# Shaping a minibinder against a cyanobacterial DUF3887 protein

The surface covered by the binder joins two kinds of terrain: β-strands bearing both polar and hydrophobic side chains, and neighbouring helices rich in phenylalanine and arginine. It belongs to a DUF3887 domain-containing protein from Cyanophyceae, and the sequence shown may be just one domain.

Target: MGLASVGLFNLMPLAPAYAQTETQTNLRPAVQTEGDRLLLLSLLESTLIAVNNANLTGNYSVLKELASPTFQARFSLTNLADVFAPMRRRDSNIAVITQLEPVFSEQPTLDEQGILRMRGAFPTNPNTVFNLAYEQINGRYRLIALYVDVSPEEQ

Starting binder: QKYGFFIKPAGDLVDVDDFLKDAVKSAKKELGKDGKVSDKVYDAAFKEAKKMLKNGKPSLSSDEFIDIIEKAKN

Here is the predicted structure of the unmutated complex.
């Protein structure tokens, strides 16, 4: 299955649904001020560096503690280490992202539930692709979903 | 070589489709040059992985997704 963005795409004309998308989804830009931008970039980088440091040390406790209580309840430290074993086997060190700007595939957004979504890549070699989601708990963003891909490009 | 992981979301926080689209793109980079894995197989793997994540699986690694793809080739 390819990308299916509106359920069964061929069931209805896109124009009416498209005209209502901004209102119905209530997605809004998460970055409206320079302070927002700095906060979100800091959050993005701290999350990925926590992954990188965990991979370098074998210690996933910091990554786990950055996450929401629901995320923490679902994973032991052993489970986290197992999930990232393929990335460790590649010996991928992504610390260089601290010196780079990400390229977002879509602007960071907040939805009606306050879920922050950040998706894009850092131009590392190979690219560090990220897709992250956070919920807000007591005024802080806490990780609820994490996707990281450091696979090389095919020739 | 890598994949993120999902936690089972509380309520309606699931953004499974976007994560799985990224996983399929990554798998195509690893597997698709030979042309032996059709879009139908990737679609079946997407659906199966989505079912597993909705049914309580907390994460999806690269090894697990490759296994799903290989099973879907049958």
């Amino acid at each position: 299955m390819g990308l299916a963005s509106v359920g069964l795409f061929n069931l209805m004309p896109l124009a009416p649904a498209y005209a209502q998308t901004e209102t119905q989804t209530n997605l809004r830009p998460a970055v409206q001020t320079e302070g927002d931008r700095l906060l979100l970039l800091s959050l993005l980088e701290s999350t990925l560096i926590a992954v990188n440091n965990a991979n370098l040390t074998g210690n996933y406790s910091v990554l786990k503690e950055l996450a929401s209580p629901t995320f923490q309840a679902r994973f032991s430290l052993t489970n986290l280490a197992d999930v990232f074993a393929p990335m460790r086997r590649r010996d991928s060190n992504i610390a260089v992202i601290t010196q780079l700007e990400p390229v977002f595939s879509e602007q960071p957004t907040l939805d009606e539930q306050g879920i922050l979504r950040m998706r894009g890549a850092f131009p590392t070699n190979p690219n560090t692709v990220f897709n992250l989601a956070y919920e807000q708990i007591n005024g802080r963003y806490r990780l609820i979903a994490l996707y990281v891909d450091v696979s090389p490009e095919e020739q | 070589q890598k994949y993120g992981f999902f936690i089972k979301p509380a309520g309606d926080l699931v953004d499974v489709d976007d994560f799985l689209k990224d996983a399929v793109k990554s798998a195509k980079k690893e597997l698709g040059k030979d042309g032996k894995v059709s879009d139908k197989v990737y679609d079946a793997a997407f659906k199966e992985a989505k079912k597993m994540l909705k049914n309580g699986k907390p994460s999806l690694s690269s090894d697990e997704f490759i296994d799903i793809i290989e099973k879907a080739k049958n």

All structures and binding effects here are model predictions, and experiments might show something different.

Each step makes substitutions in the baseline, the best binder so far. Substitutions always refer to the binder, and target residues are identified as such.

## Step 1. What does L13I do?

The binder's loop residue L13 rests against target I115 and I144.

Result: Predicted binding is essentially unchanged, and the baseline stays. Isoleucine keeps the contact with target I144 but loses I115, apparently at little cost.

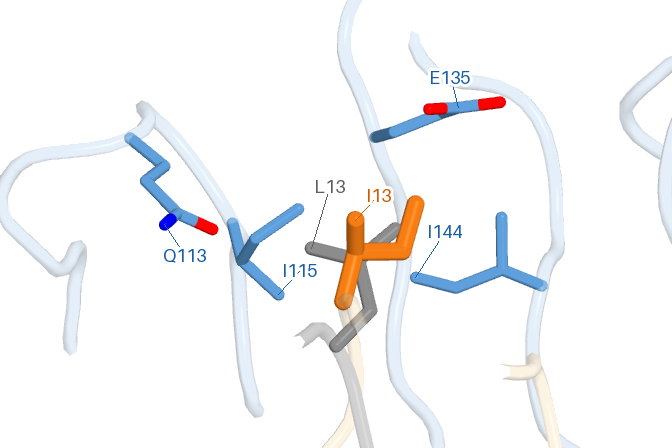
L13I near target I115, E135 and I144, with the old side chain gray, the new one orange and target residues blue. Throughout, dashed lines are the polar contacts of just the one model drawn; the discussion ignores those that don't recur across predictions.

## Step 2. How does D12Y fare?

D12, in the same binder loop, has no lasting contact with the target.

Result: The prediction is about level, so the baseline stands. Tyrosine finds no steady partner either, which probably explains the indifference.

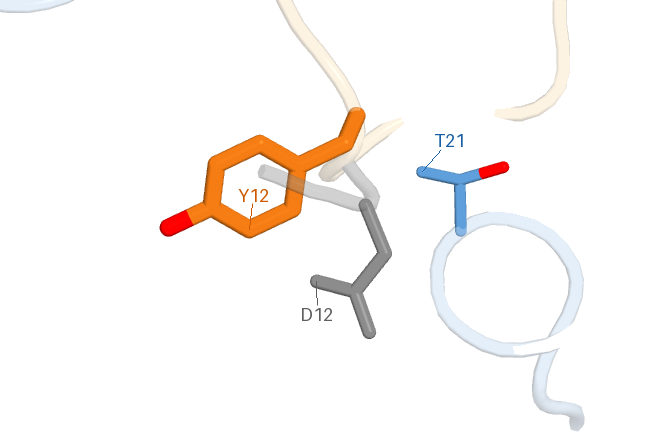
D12Y near target T21, with the old binder laid onto the new pose.

## Step 3. What follows from Y3V, K33T and D43V?

In the binder's loops, Y3 grazes target V148 and K33 brushes target E154 and Q155. Helical D43 has no steady partner.

Result: Predicted binding is weaker, and the variant is dropped. It has no reliable placement on the target, and the sparse original contacts do not explain why.

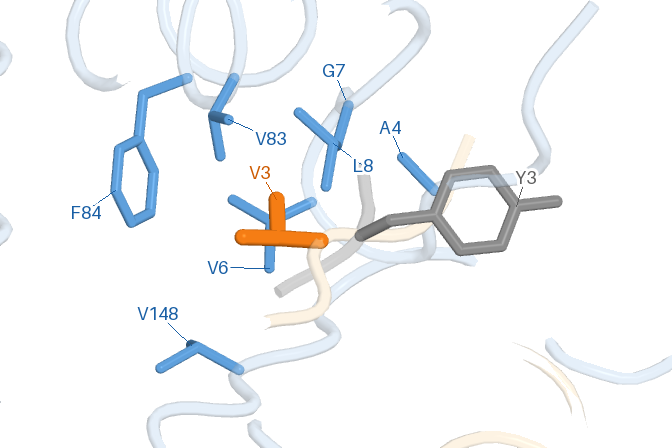
Y3V with target V83, F84 and V148 among the residues drawn.

## Step 4. What about K8L with P58K?

K8, on the binder's first strand, lies against target R74. Loop residue P58 leans on target F75.

Result: Predicted affinity is far higher, and this becomes the baseline. The binder shifts, with L8 lightly touching target F75 and L146 and K58 lying along target R74. Leucine plausibly suits these hydrophobic neighbours better than lysine, but neither substitution is tested alone.

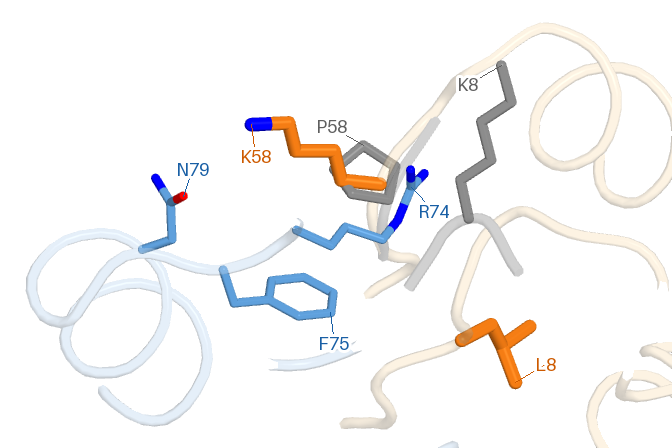
K8L and P58K near target R74, F75 and N79, with the old binder laid onto the new pose.

## Step 5. How do A23S and K29V affect the complex?

Both sit in the binder's first helix. A23 skims target Y147, while K29 forms a salt bridge with target E153.

Result: The pair is predicted to destabilize the complex greatly and is discarded. No trustworthy pose emerges. Valine cannot form the salt bridge, and both new residues favor helices less than the old ones, so either could be responsible.

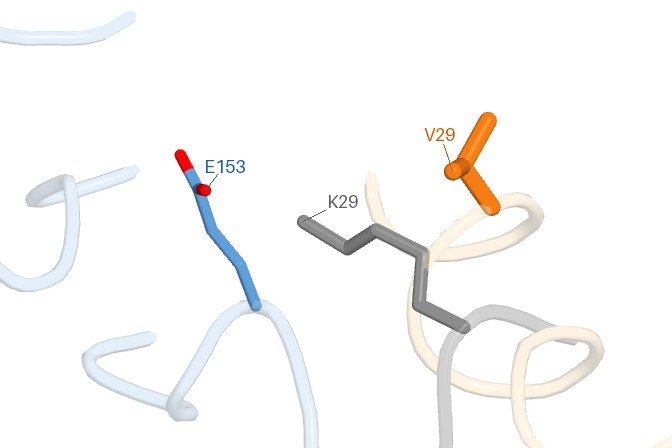
K29V beside target E153.

## Step 6. What do G4E, F6Y and E30F bring?

The binder's loop residue G4 grazes target V148 through S151, and strand residue F6 grazes target L146 through V148. Helical E30 has no steady contact.

Result: The trio comes out ahead in the prediction and is carried forward. E4 forms a salt bridge with target R90 and a hydrogen bond with S92. Y6 nestles against target V83, F84, P86 and M87, hydrogen-bonding to the M87 backbone. The backbones of E4 and Y6 pair with target V150 and V148, as though extending the sheet. F30 finds no partner, so the other two are likelier contributors, though none is isolated.

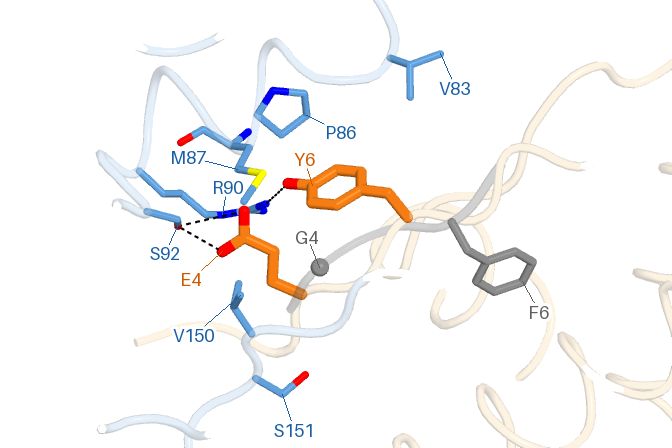
F6Y and G4E among target V83, P86, M87, R90, S92 and V150.

## Step 7. What happens with Q1S and K58P?

The binder's terminal Q1 just reaches target P152. K58 lies against target F75 and hydrogen-bonds to the backbone of target R74.

Result: Predicted affinity hardly moves, and the baseline is retained. S1 has no steady contact, while proline keeps target F75 but loses the hydrogen bond. That this reversal is tolerated suggests K8L mattered more in step 4.

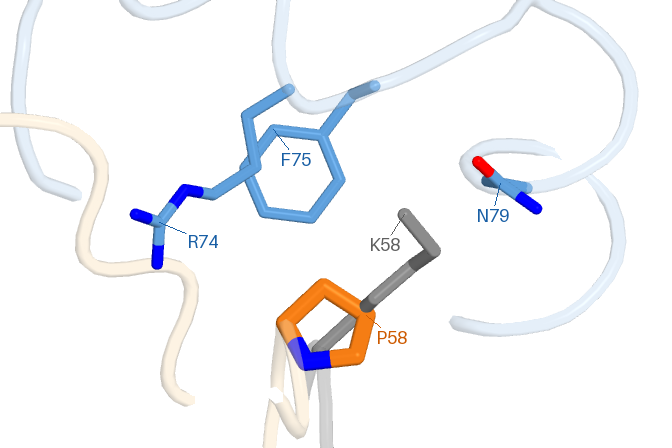
K58P beside target R74, F75 and N79.

## Step 8. Where do L8F, L13A and S59A lead?

Binder L8 now sits among target F71, F75, V83, F84 and L146, pairing backbones with L146. L13 touches target I115, and S59, on the second strand, touches target V83.

Result: The variant draws level in the prediction and is not adopted. F8 keeps leucine's contacts and adds target L80, A59 still meets target V83, and A13 loses contact. The hydrophobic patch seems able to accommodate a ring.

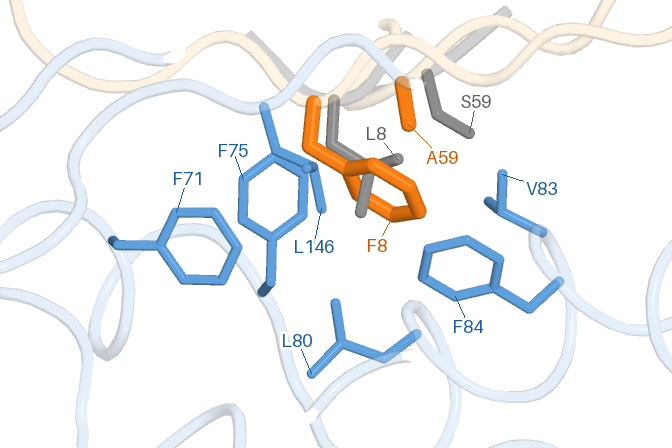
L8F and S59A among target F71, F75, L80, V83, F84 and L146.

## Step 9. What is the effect of L13V with S26G?

Binder L13 contacts target I115, and S26, in the first helix, hydrogen-bonds to target D149.

Result: Predicted binding is much weaker, with no dependable pose, so the baseline remains. Position 13 has already tolerated isoleucine and alanine. Suspicion therefore falls on glycine, whose flexibility may loosen the helix.

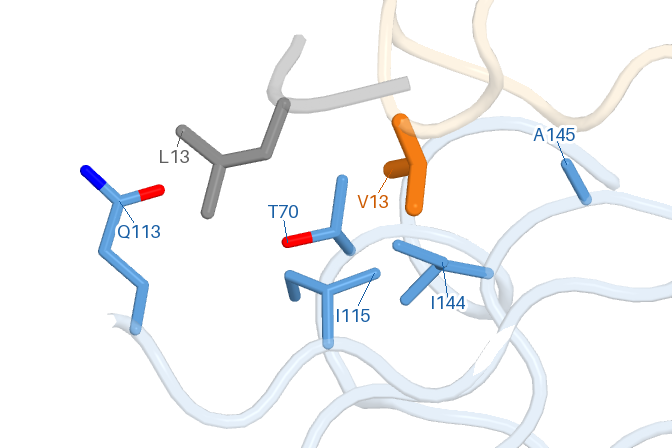
L13V near target I115 and I144, with the variant laid onto the earlier design's pose.

## Step 10. How does L8F fare alongside A10S?

Binder L8 occupies the hydrophobic patch. A10, in the loop just beyond, touches target F71, R74 and F75 and pairs backbones with target I144.

Result: This pair falls far behind in the prediction and is set aside. F8 only skims target F75 and L146, S10 retains just target R74, and both backbone pairings disappear. Since L8F was tolerated in step 8, the likelier cause is a polar hydroxyl in alanine's snug, largely hydrophobic site.

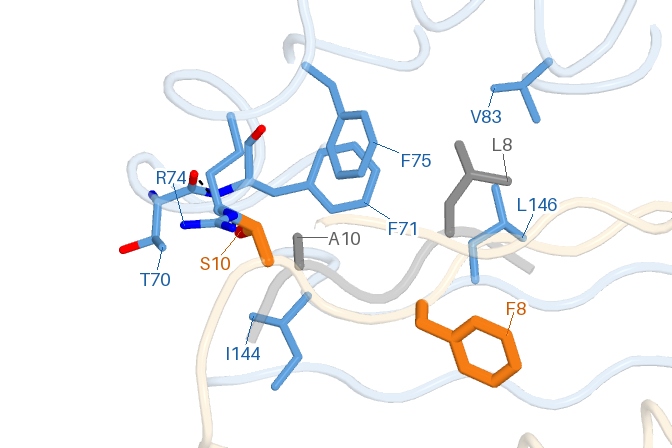
L8F and A10S near target F71, R74, F75, I144 and L146.

## Step 11. What comes of A10S, A23S and K58R?

Binder A10 sits by target F71 and I144, A23 grazes target Y147, and K58 contacts target R74 and F75.

Result: Together they are predicted to impair binding severely and are rejected. The pose is uncertain. Both serines have appeared in earlier large losses, so K58R cannot be judged.

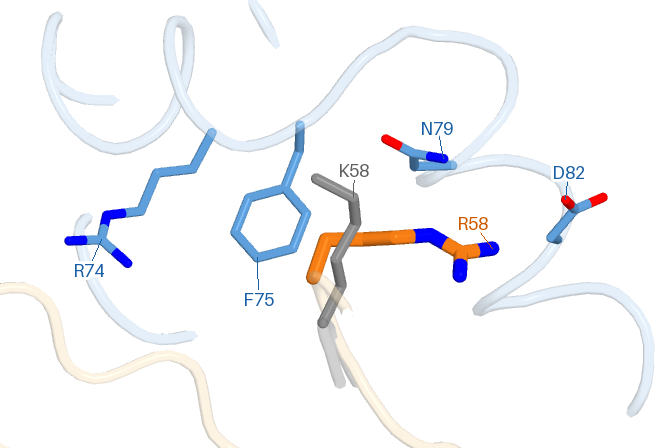
K58R near target R74, F75, N79 and D82.

## Step 12. What do E4R, L8M and A10E change?

Binder E4 bridges to target R90 and pairs with target V150. L8 and A10 hold the hydrophobic patch and pair with target L146 and I144.

Result: Predicted affinity is lower, and the baseline holds. R4 moves to target D149 and S151, M8 makes only glancing contacts, and E10 forms a salt bridge with target R74. Backbone pairing is lost at all three positions, which the new bridge apparently cannot offset.

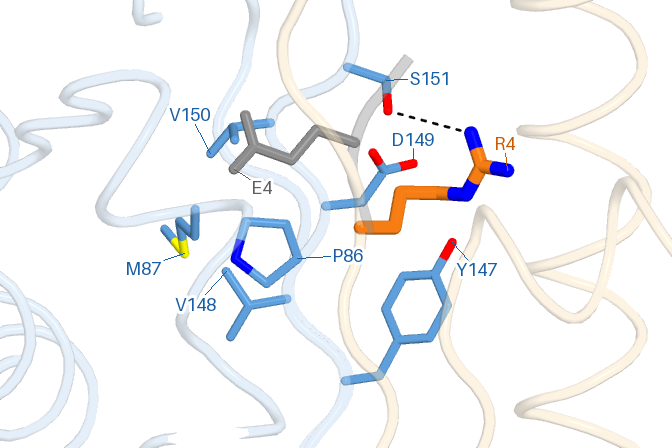
E4R near target M87, D149, V150 and S151.

## Step 13. What does K29R do?

In this baseline, the binder's helical K29 only brushes target E153.

Result: Predicted binding stays about the same, and lysine is kept. Arginine forms a salt bridge with target D149, but exposed charge pairs compete with water and may add little.

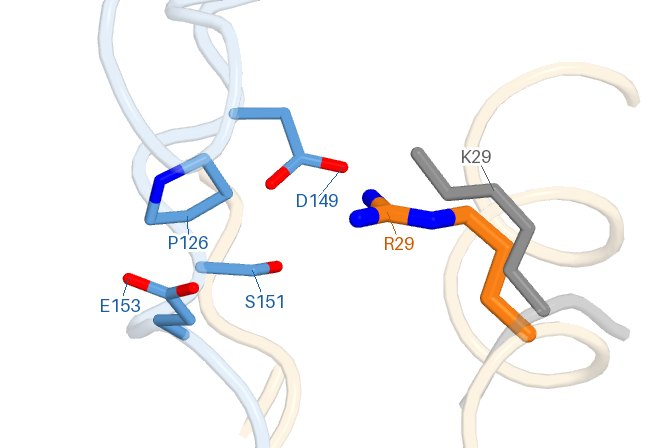
K29R near target D149, S151 and E153.

## Step 14. And Y3F?

The binder's loop residue Y3 lightly touches target S151 and P152.

Result: Removing the hydroxyl is predicted to improve binding, giving a new baseline. F3 merely grazes target S151, while binder K33 gains contact with target E154. The gain belongs to this substitution, but the contacts do not clearly explain it.

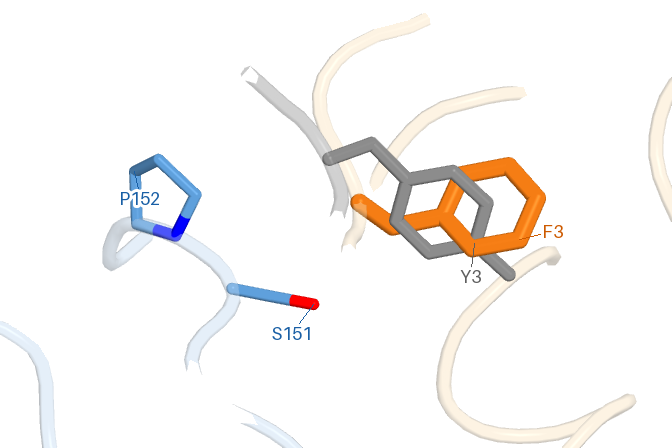
Y3F beside target S151 and P152.

## Step 15. What follows from F3Y, D22G and D43L?

Binder F3 skims target S151. In the first helix, D22 forms a salt bridge with target R119 and hydrogen bonds with N131 and the Y147 backbone. D43 here touches target P16, A17 and Y18.

Result: The variant comes out far behind in the prediction, without a credible pose, and is abandoned. F3Y undoes a gain, and D22G removes a polar network while putting glycine in a helix. The blame cannot be divided among the three.

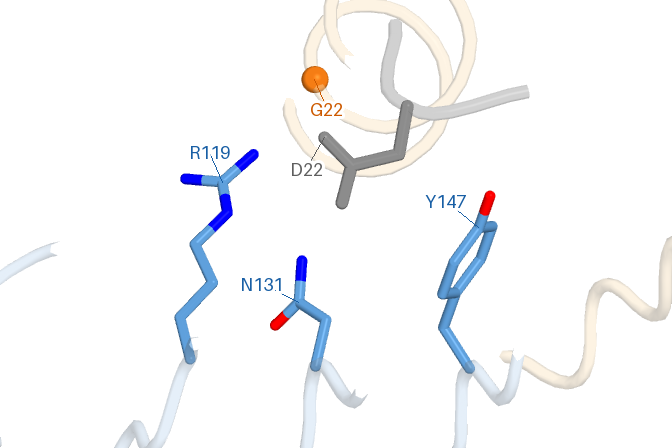
D22G near target R119, N131 and Y147, with the variant laid onto the earlier design's pose.

## Step 16. How do E4S and K58P play out?

Binder E4 contacts target S92, V150 and S151. K58 touches target F75 and hydrogen-bonds to target N79 and the R74 backbone.

Result: Predicted affinity is much lower, so neither is kept. S4 preserves the backbone bonds and hydrogen-bonds to target R90, but loses S92 and the packing against V150. P58 only grazes target R74 and F75. Because K58P was tolerated in step 7, the loss of glutamate's reach or charge is the likelier cause.

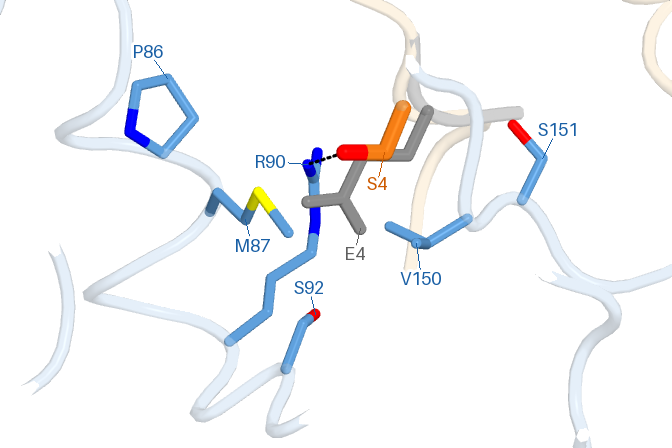
E4S near target R90, S92, V150 and S151.

## Step 17. What about K2D with P9Y?

The binder's loop residue K2 brushes target S151 and P152. Strand residue P9 makes a backbone hydrogen bond to target R74.

Result: The pair is predicted to stabilize the complex and becomes the baseline. D2 settles against target P152, Y9 lightly touches target R74, F75, I144 and A145, and binder L8 gains target L80 and L146. Replacing proline may let the strand seat better, though K2D could equally contribute.

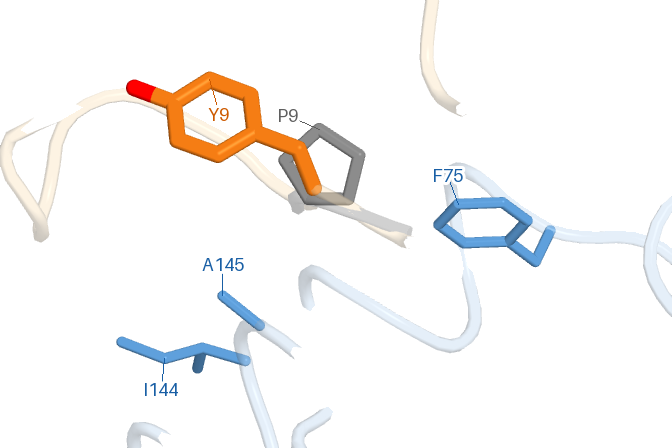
P9Y near target F75, I144 and A145.

## Step 18. What do F19L, S26V and V41I do?

In the binder's first helix, F19 covers target R117, N131 and A145 through Y147, while S26 hydrogen-bonds to target D149 and S151. V41, in the second helix, has no steady contact.

Result: The prediction shows little difference, and the baseline stays. L19 retains only target N131, V26 loses the hydrogen bonds, and I41 has no partner. This tolerance suggests that step 9 reflects glycine itself more than a missing hydrogen bond.

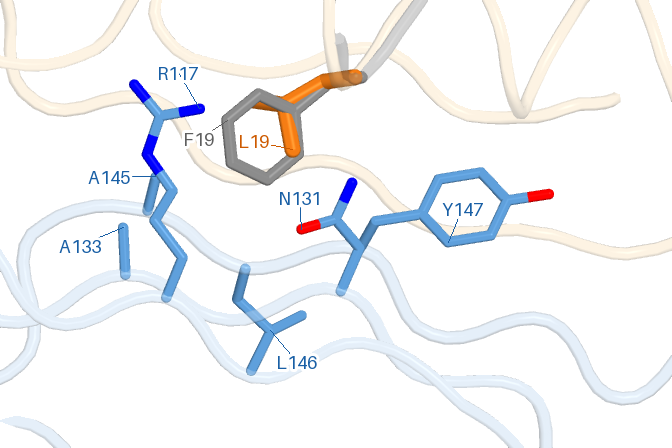
F19L near target R117, N131, A145 and Y147.

## Step 19. Where do I7Y and D43L lead?

The binder's strand residue I7 lies against target Y147. Helical D43 has no steady partner in this baseline.

Result: Predicted binding is weaker, and the pair is left out. Y7 still meets target Y147 and L43 finds no partner, but binder L8 loses target L80 and A10 loses its packing on target I144. The ring may nudge the strand, although every variant with a hydrophobic residue at 43 has also fallen behind.

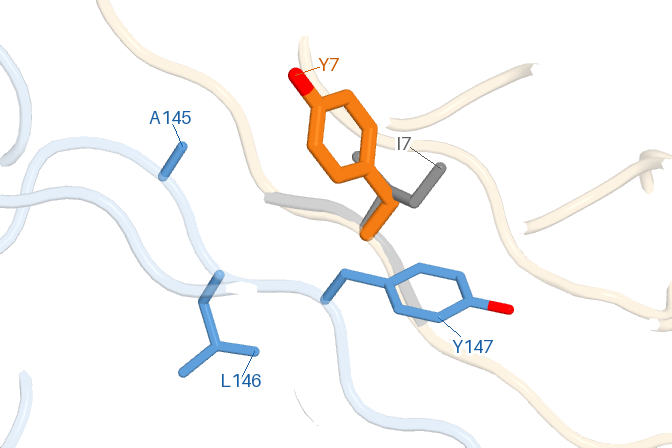
I7Y beside target A145, L146 and Y147.

## What does this target want from a binder?

The best design comes from step 17 and carries K2D, Y3F, G4E, F6Y, K8L, P9Y, E30F and P58K. Its predicted binding is far stronger than the starting binder's, and its interface is modelled with confidence.

Final binder: QDFEFYILYAGDLVDVDDFLKDAVKSAKKFLGKDGKVSDKVYDAAFKEAKKMLKNGKKSLSSDEFIDIIEKAKN

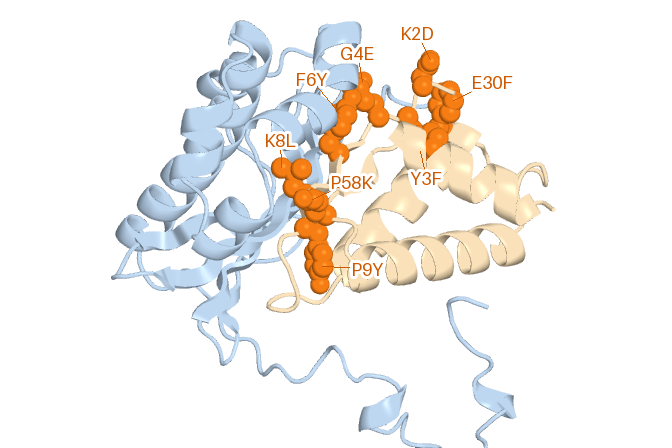
The final complex, with the target pale blue, the binder pale orange and side chains that differ from the start as orange spheres.

Above all, the predictions favor a binder strand whose backbone, at positions 4, 6, 8 and 10, pairs with target V150, V148, L146 and I144. They favor glutamate at 4 beside target R90 and S92, and tyrosine at 6 against target F84, P86 and M87. Position 8 suits a large hydrophobic residue such as leucine, amid target F71, F75 and F84, while position 10 suits a small, nonpolar alanine. At binder position 3, phenylalanine is preferred to tyrosine.

The binder's first helix covers the target's sheet, with F19 and D22 near target N131 and Y147. Binder positions 13, 19 and 58 appear to allow some latitude.

The predictions caution against polar residues at binder position 10, replacing E4, glycine or extra serine in the first helix, and hydrophobic residues at 43. Each warning rests on substitutions made in combination, so each remains an inference.